Q: What surface does the binder cover? The target is the replication termination protein from Paenibacillus, and the binder is a 70-residue minibinder.

Target sequence: MAFLIGQRPFIKLYILHILDQRQSYGLEMISEVKRYLKEEGYTPPQSEIYRGLNELVTAGIIETTHRIKKDHNGSTGDFQEIILYKYTIDGRQKAEMFKREVKLELDRCIGMLKQARKDNFK

Starting binder: MRRRLTRRERRRLEREFRRLALEKARELGIPFGDSEEDANVLTMIFNDYIDYYGPTTAEEIVEFFVDVFQ

The predicted pose of the binder on its target:
């Protein structure tokens, strides 16, 4: 058991938060996760974000989908296929179970930190 | 520089990227191997780079891969 919550479950929680609000692209997902955590002085490693995404895919919580994106220069003959993440059919239910487990760990960490502040600082 | 790859060109580029990324990971001591999980991550990185920046060399994508893991 880790002393505090690990980076990966925490990052996965914010990936799901973003998907609850809108679909996101791969690199935009990284930026959004970083934006949410920046106020706390934490910049997650990009590798942890990619591994978190893959874990959510492997767990059947999210899946990839494909969308055609026009070329940025506006050419009508140039389309790229881009990959987006979205919840699977059962994904929100599975995410709920994951979030419950993370909440228990967060509550444990919060309690421990609050007790330390209480015992050692005025 | 060409902004679109044929499907065959994209797959060839991805294979080259995967090979070079694994070689570079071993060289730099990055804990990365041939697992299905690691292969999926390589595909995510490849697709993200190509989708944002367009076609390039496998070496350039490997530099991005290294940045992701450093």
């Amino acid at each position: 058991m880790a002393f505090l919550i690990g980076q990966r479950p925490f990052i996965k929680l914010y990936i799901l938060h973003i998907l609850d609000q809108r679909q996101s692209y791969g690199l935009e997902m990284i930026s959004e996760v970083k934006r949410y955590l920046k106020e706390e002085g934490y910049t997650p490693p990009q590798s942890e974000i990619y591994r978190g995404l893959n874990e959510l895919v492997t767990a059947g919580i999210i899946e990839t989908t494909h969308r055609i994106k026009k070329d940025h220069n506006g050419s009508t003959g140039d389309f790229q296929e881009i990959i987006l993440y979205k919840y699977t059919i059962d994904g929100r239910q599975k995410a709920e179970m994951f979030k419950r487990e993370v909440k228990l760990e967060l509550d444990r960490c919060i309690g421990m930190l609050k007790q330390a502040r209480k015992d050692n600082f005025k | 520089m060409r902004r679109r790859l044929t499907r065959r060109e994209r797959r060839r580029l991805e294979r080259e990227f995967r090979r070079l990324a694994l070689e570079k990971a071993r060289e730099l001591g990055i804990p990365f191997g041939d697992s299905e999980e690691d292969a999926n991550v390589l595909t995510m990185i490849f697709n993200d780079y190509i989708d944002y920046y367009g076609p390039t060399t496998a070496e350039e994508i490997v530099e991005f891969f290294v940045d992701v893991f450093q």

A: Its second and third helices cover a helical face of the target that includes L27, S47, Y50, R51 and N54, along with strand residues I82 and I83. All structures and outcomes here are computed, and none has been confirmed by experiment.

Q: The first trial makes N47Y and D51E in the binder's second helix. N47 rests against target I83, and D51 against I82. What happens?

A: Predicted binding is essentially unchanged, so the starting design remains the baseline. Y47 adds target H66, E51 forms a salt bridge with K69, and binder R10 pairs with E81, all without net benefit.

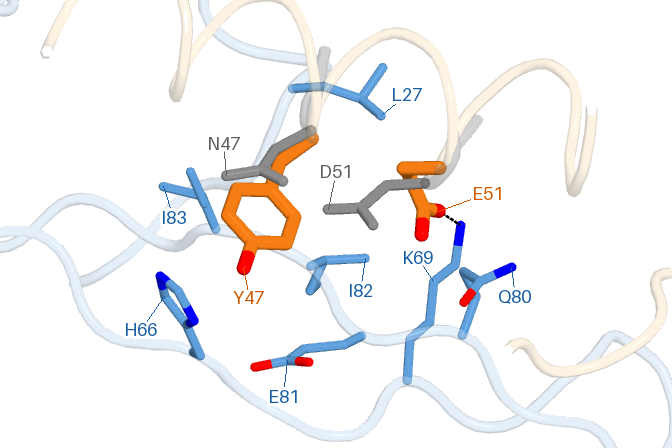
Binder mutations N47Y and D51E near target H66, K69, I82 and I83, with old side chains gray, new ones orange and target residues blue. Here and below, any dashes link polar atoms that lie close in one sampled model; the text follows the consensus of the predictions, so the two can differ.

Q: What about Y52H, where the tyrosine lies against target L27?

A: The modelled interface improves, and this becomes the baseline. Histidine keeps the L27 contact. A smaller polar ring may suit this spot, though the contacts alone don't explain the gain.

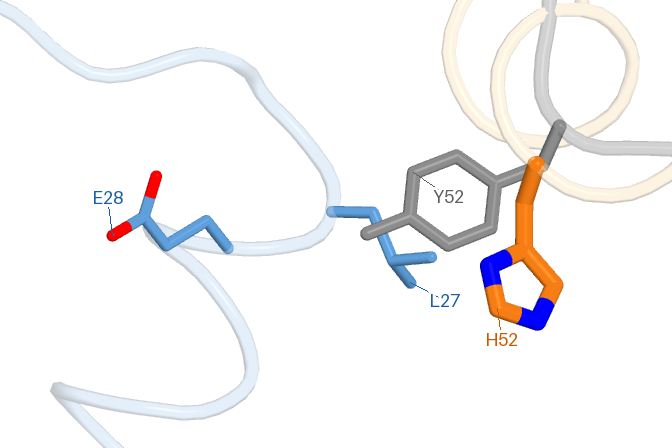
Y52H beside target L27 and E28.

Q: Binder R4, in a loop, hydrogen-bonds to the backbone of target G77. How does R4H fare?

A: The calculation is about indifferent, and the baseline stays. H4 lies along target D78, F79 and Q80, and binder I50 gains a backbone hydrogen bond to Q80, apparently an even trade.

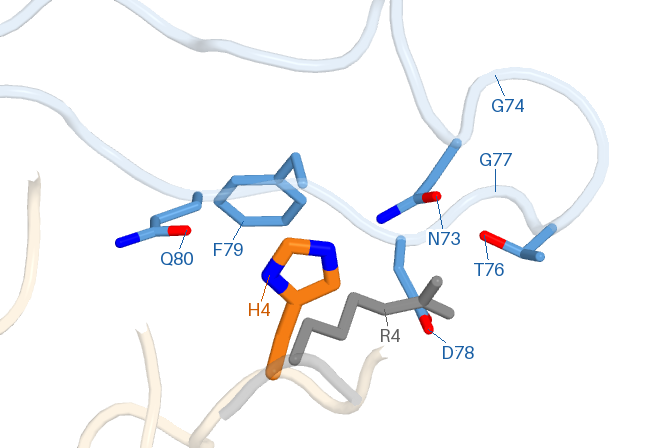
R4H near target G77, D78, F79 and Q80.

Q: E37, in the second helix, only grazes target N54. What does E37D do?

A: It is expected to enhance affinity and is carried forward. D37 hydrogen-bonds to N54, probably because the shorter side chain places its carboxylate better. Binder V41 also reaches N54, and R7 forms a salt bridge with target E81.

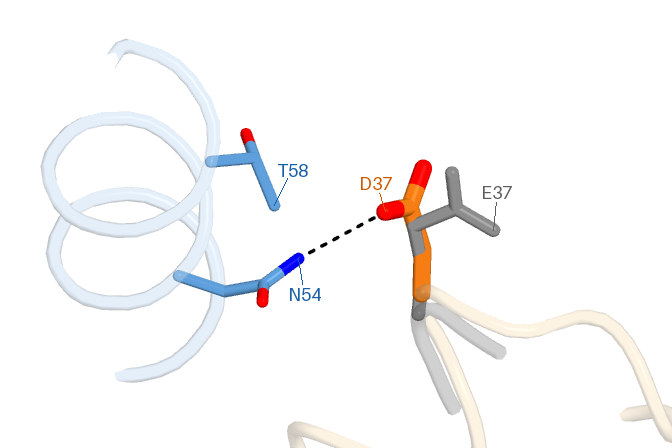
E37D with target N54 and T58.

Q: Next come V41W and I45W. V41 touches target Y50, R51 and N54, while I45 touches Y50.

A: The pair is strongly disfavored by the calculation and is dropped. No reliable binding arrangement emerges. The tryptophans probably overcrowd the space around Y50, though their effects cannot be separated.

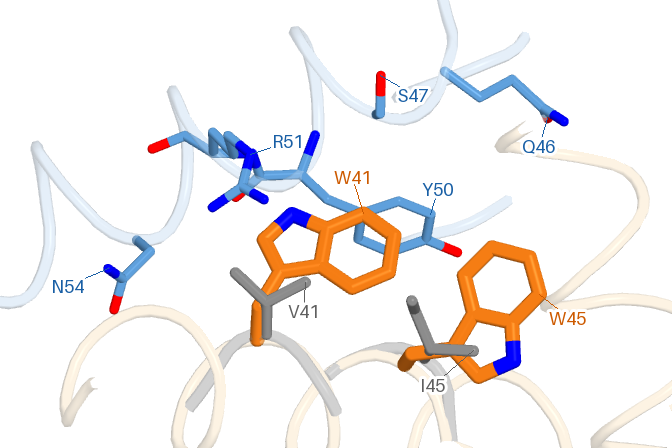
V41W and I45W overlaid on the baseline pose, near target Y50, R51 and N54.

Q: In this baseline, binder R4 just brushes target F79. What comes of R4Y?

A: Predicted binding stays about level, so arginine is kept. Tyrosine spreads across target D71, D78, F79 and Q80, but contact with this region seems to count for little.

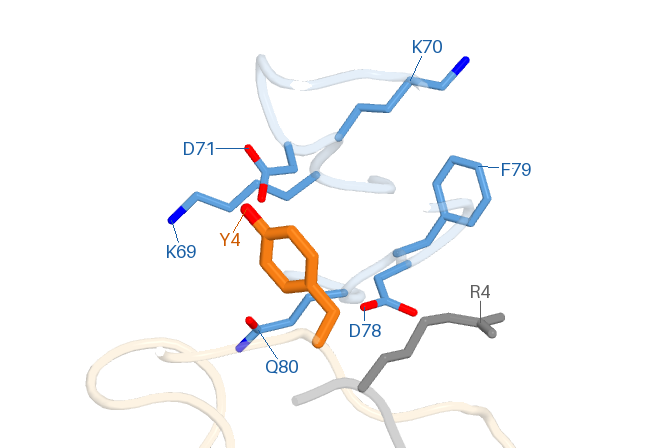
R4Y near target D71, D78, F79 and Q80.

Q: And D38S with N40D? In the second helix, D38 makes a salt bridge with target R51 and N40 hydrogen-bonds to N54.

A: Together they are predicted to destabilize the complex greatly, and neither is kept. The binder's placement becomes uncertain. Serine cannot form the salt bridge and aspartate lacks asparagine's hydrogen-bond donor, so either could contribute.

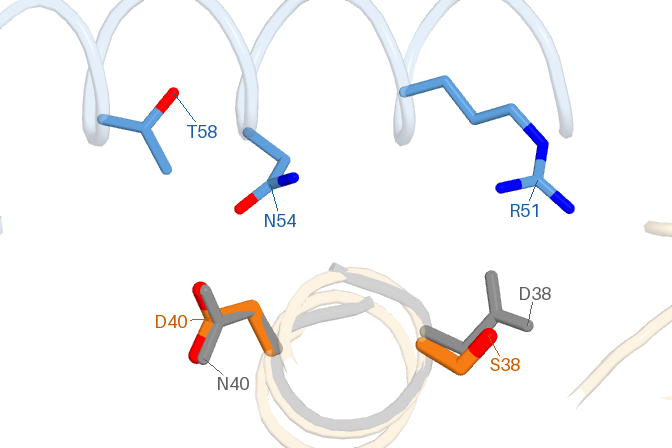
D38S and N40D superimposed on the baseline pose, with target R51 and N54.

Q: Another trial combines D38E and M44E. D38 pairs with target R51, and M44 nestles among Y50, L53, N54 and V57.

A: The modelled interface deteriorates sharply, leaving the baseline in place. There is no dependable pose to inspect. Putting a charge into methionine's largely hydrophobic site is a plausible cause, but lengthening D38 could also matter.

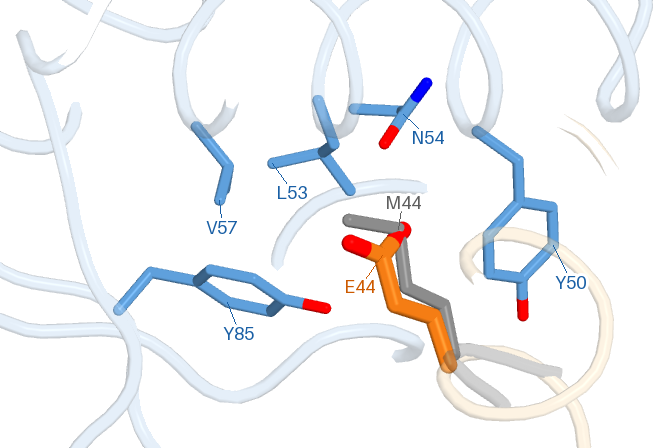
M44E overlaid on the baseline pose, among target Y50, L53, N54 and V57.

Q: V68, in the third helix, contacts target Q46, S47 and Y50, and its backbone hydrogen-bonds to that of S47. What follows from V68P?

A: It is expected to reduce affinity greatly and is discarded. The binder shifts, putting P68 against target R51 and N54 with a backbone hydrogen bond to T58. Binder R7, V41 and D48 lose their respective contacts with E81, N54 and G26. Proline likely distorts the helix end that meets S47.

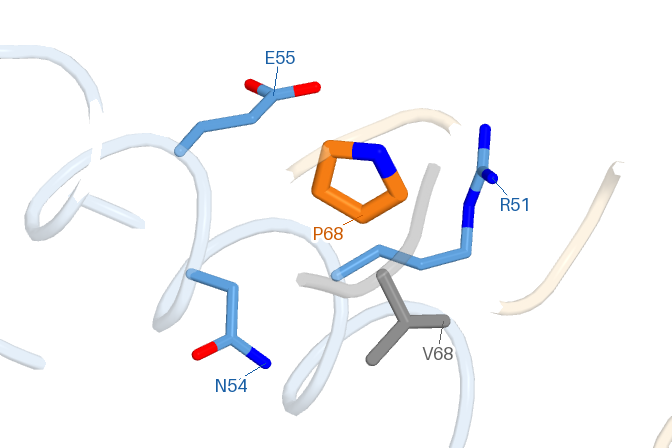
V68P near target R51, N54 and E55, with the old binder laid onto the new pose.

Q: What does N40D do alone, given N40's hydrogen bond to target N54?

A: Predicted binding is much reduced, so asparagine stays. D40 hardly reaches N54, and binder R7 loses its salt bridge to E81. This site may need a donor, or may resist another negative charge near binder D37 and D38. This mutation could by itself account for the result with D38S.

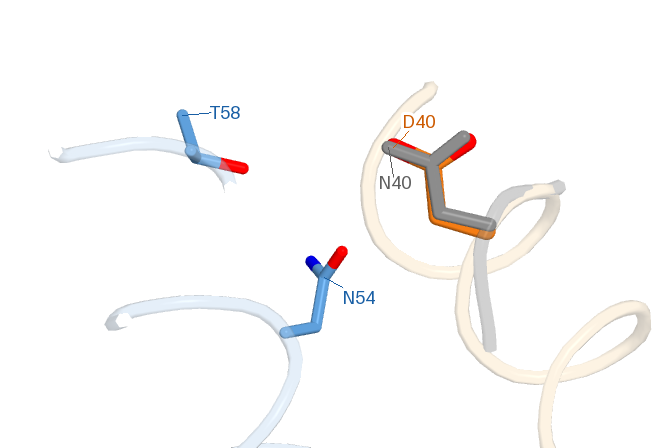
N40D beside target N54 and T58.

Q: R7, in the first helix, has that salt bridge to target E81. How is R7K received?

A: The calculation shows no real preference, and the baseline holds. Lysine makes no persistent target contact, which suggests the bridge is dispensable.

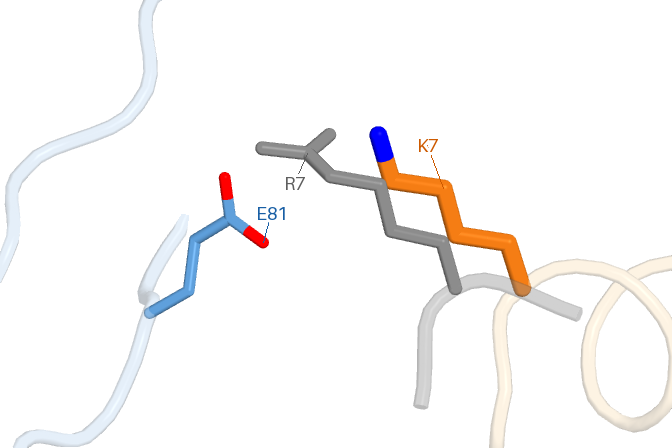
R7K with target E81.

Q: Consider I50V with D51P in the second helix. I50 skims target Q80. D51 touches I82, hydrogen-bonds through its backbone to Q80, and bonds to the backbone of I83.

A: The modelled interface improves greatly, and both mutations join the baseline. V50 still skims Q80, while P51 keeps I82 but gives up the hydrogen bonds. Elsewhere, binder M44 gains target Y85, H52 gains Y25, and D48 hydrogen-bonds to the L27 backbone. The helix may seat better, though neither mutation can be credited separately.

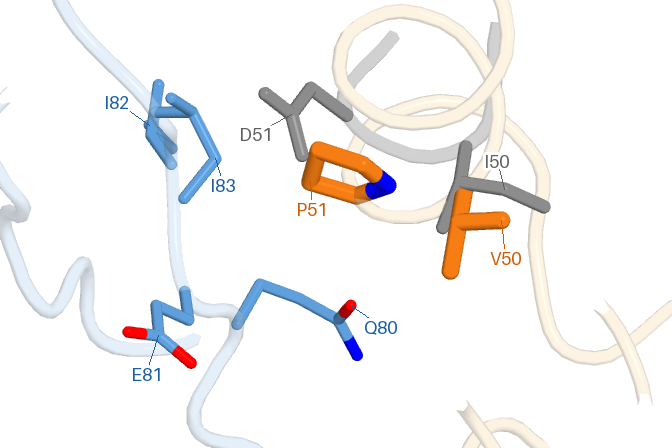
I50V and D51P along target Q80, E81, I82 and I83.

Q: Binder Y53 has only marginal contact with target L27. What about Y53L?

A: It is predicted to destabilize the complex severely and is not adopted. No trustworthy pose results. So faint a contact doesn't explain this; the ring may instead support the binder's own fold.

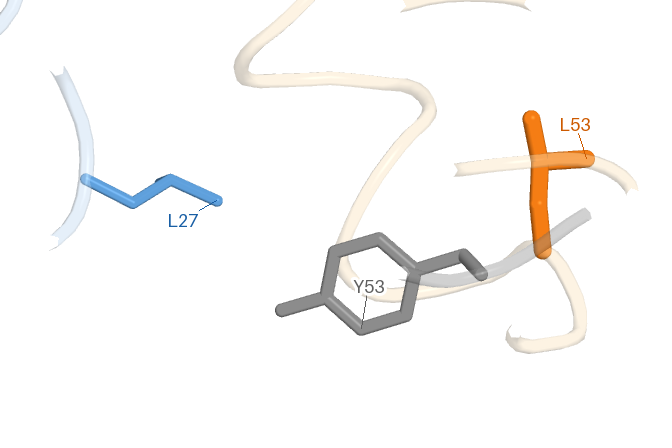
Y53L superimposed on the baseline pose, near target L27.

Q: The loop residue R4 now lightly touches target F79 and Q80. What does R4I give?

A: Predicted binding is reduced, and arginine remains. Isoleucine contacts target D71, D78, F79 and Q80, much as tyrosine did without penalty. The contacts don't explain the difference, but a branched, wholly nonpolar side chain may suit this loop less well.

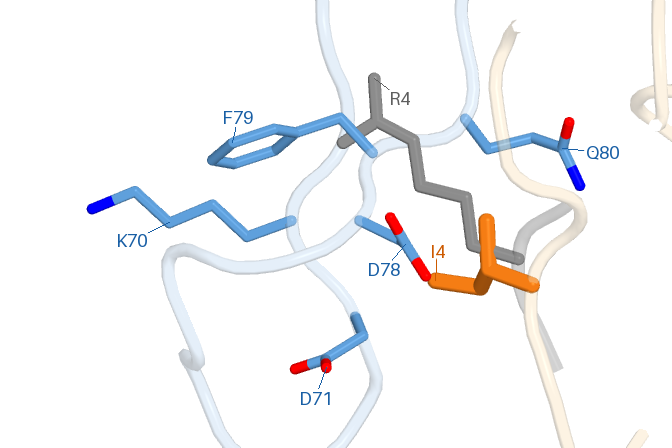
R4I near target D71, D78, F79 and Q80, with the old binder laid onto the new pose.

Q: Binder I45 sits against target Y50. How does I45F do?

A: The calculation strongly disfavors it, so isoleucine is retained. F45 still touches Y50, binder F69 joins it there, and R4 bonds to the target's D78 backbone. However, V68 loses its backbone bond to S47 and F69 leaves R51. The larger ring probably displaces the third helix.

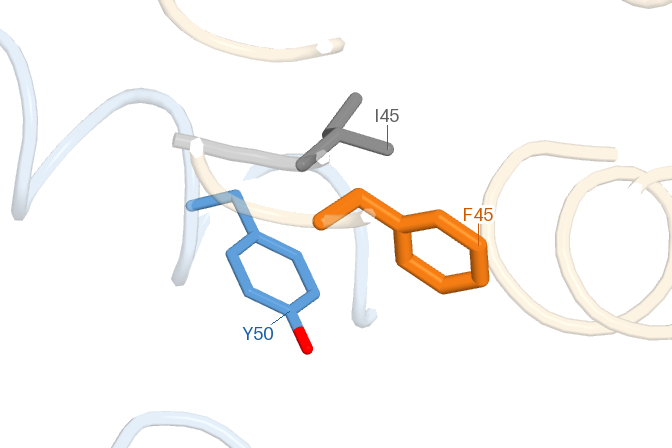
I45F against target Y50.

Q: What of R10K with D37E? R10, in the first helix, has no lasting target contact, and D37 hydrogen-bonds to target N54.

A: A large loss of affinity is expected, and the baseline stands. K10 just grazes target E81, and E37 loses the hydrogen bond. That fits the earlier preference for aspartate, although R10K may share responsibility.

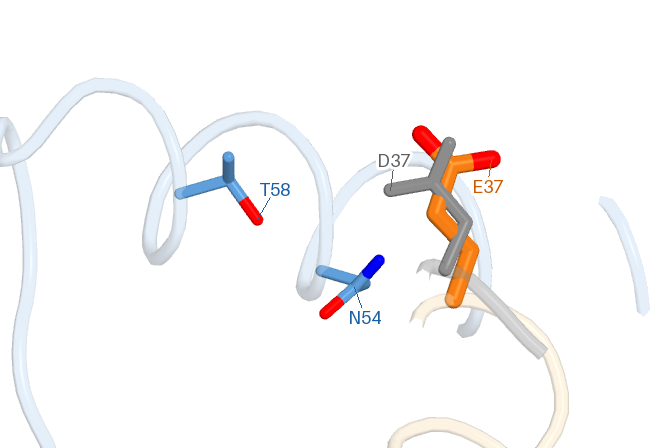
D37E near target N54 and T58.

Q: F64, in the third helix, leans on target L27. What happens with F64L?

A: Predicted binding is greatly reduced, and phenylalanine stays. The binder has no well-defined placement. Leucine may be too small to cover L27 or to brace the binder's helices.

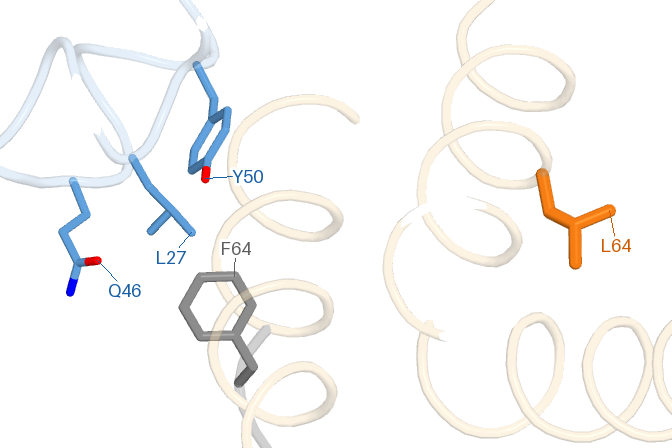
F64L overlaid on the baseline pose, near target L27, Q46 and Y50.

Q: Which design is best overall?

A: The one carrying E37D, I50V, D51P and Y52H. It is strongly favored over the start by the calculation, and its interface is predicted with confidence.

Final binder: MRRRLTRRERRRLEREFRRLALEKARELGIPFGDSEDDANVLTMIFNDYVPHYGPTTAEEIVEFFVDVFQ

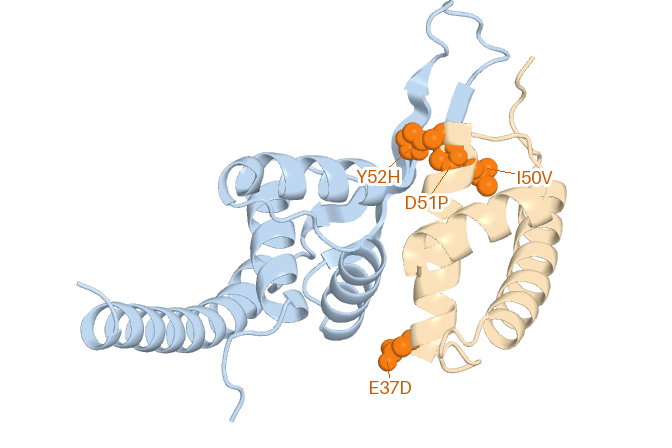
The final complex, with the target pale blue, the binder pale orange and side chains differing from the start as orange spheres.

Q: What does this target want from a binder?

A: The predictions favor moderately sized hydrophobic side chains around target Y50, supplied by binder V41, M44, I45 and V68, with V68's backbone bonded to S47. Beside them, binder D37 and neutral N40 hydrogen-bond to target N54, and D38 pairs with R51.

Around target G26 and L27, the modelled interface uses binder D48 for backbone hydrogen bonds and favors histidine at 52 and aromatic rings at 53 and 64. Near target Q80 and I82, V50 and P51 are favored as a pair.

The predictions argue against bulky aromatics at binder position 45, aspartate at 40, proline at 68 and isoleucine at 4. Tryptophan at 41 and glutamate at 44 are suspect, though each appears only alongside another mutation. Extra contacts from binder position 4 bring no predicted gain.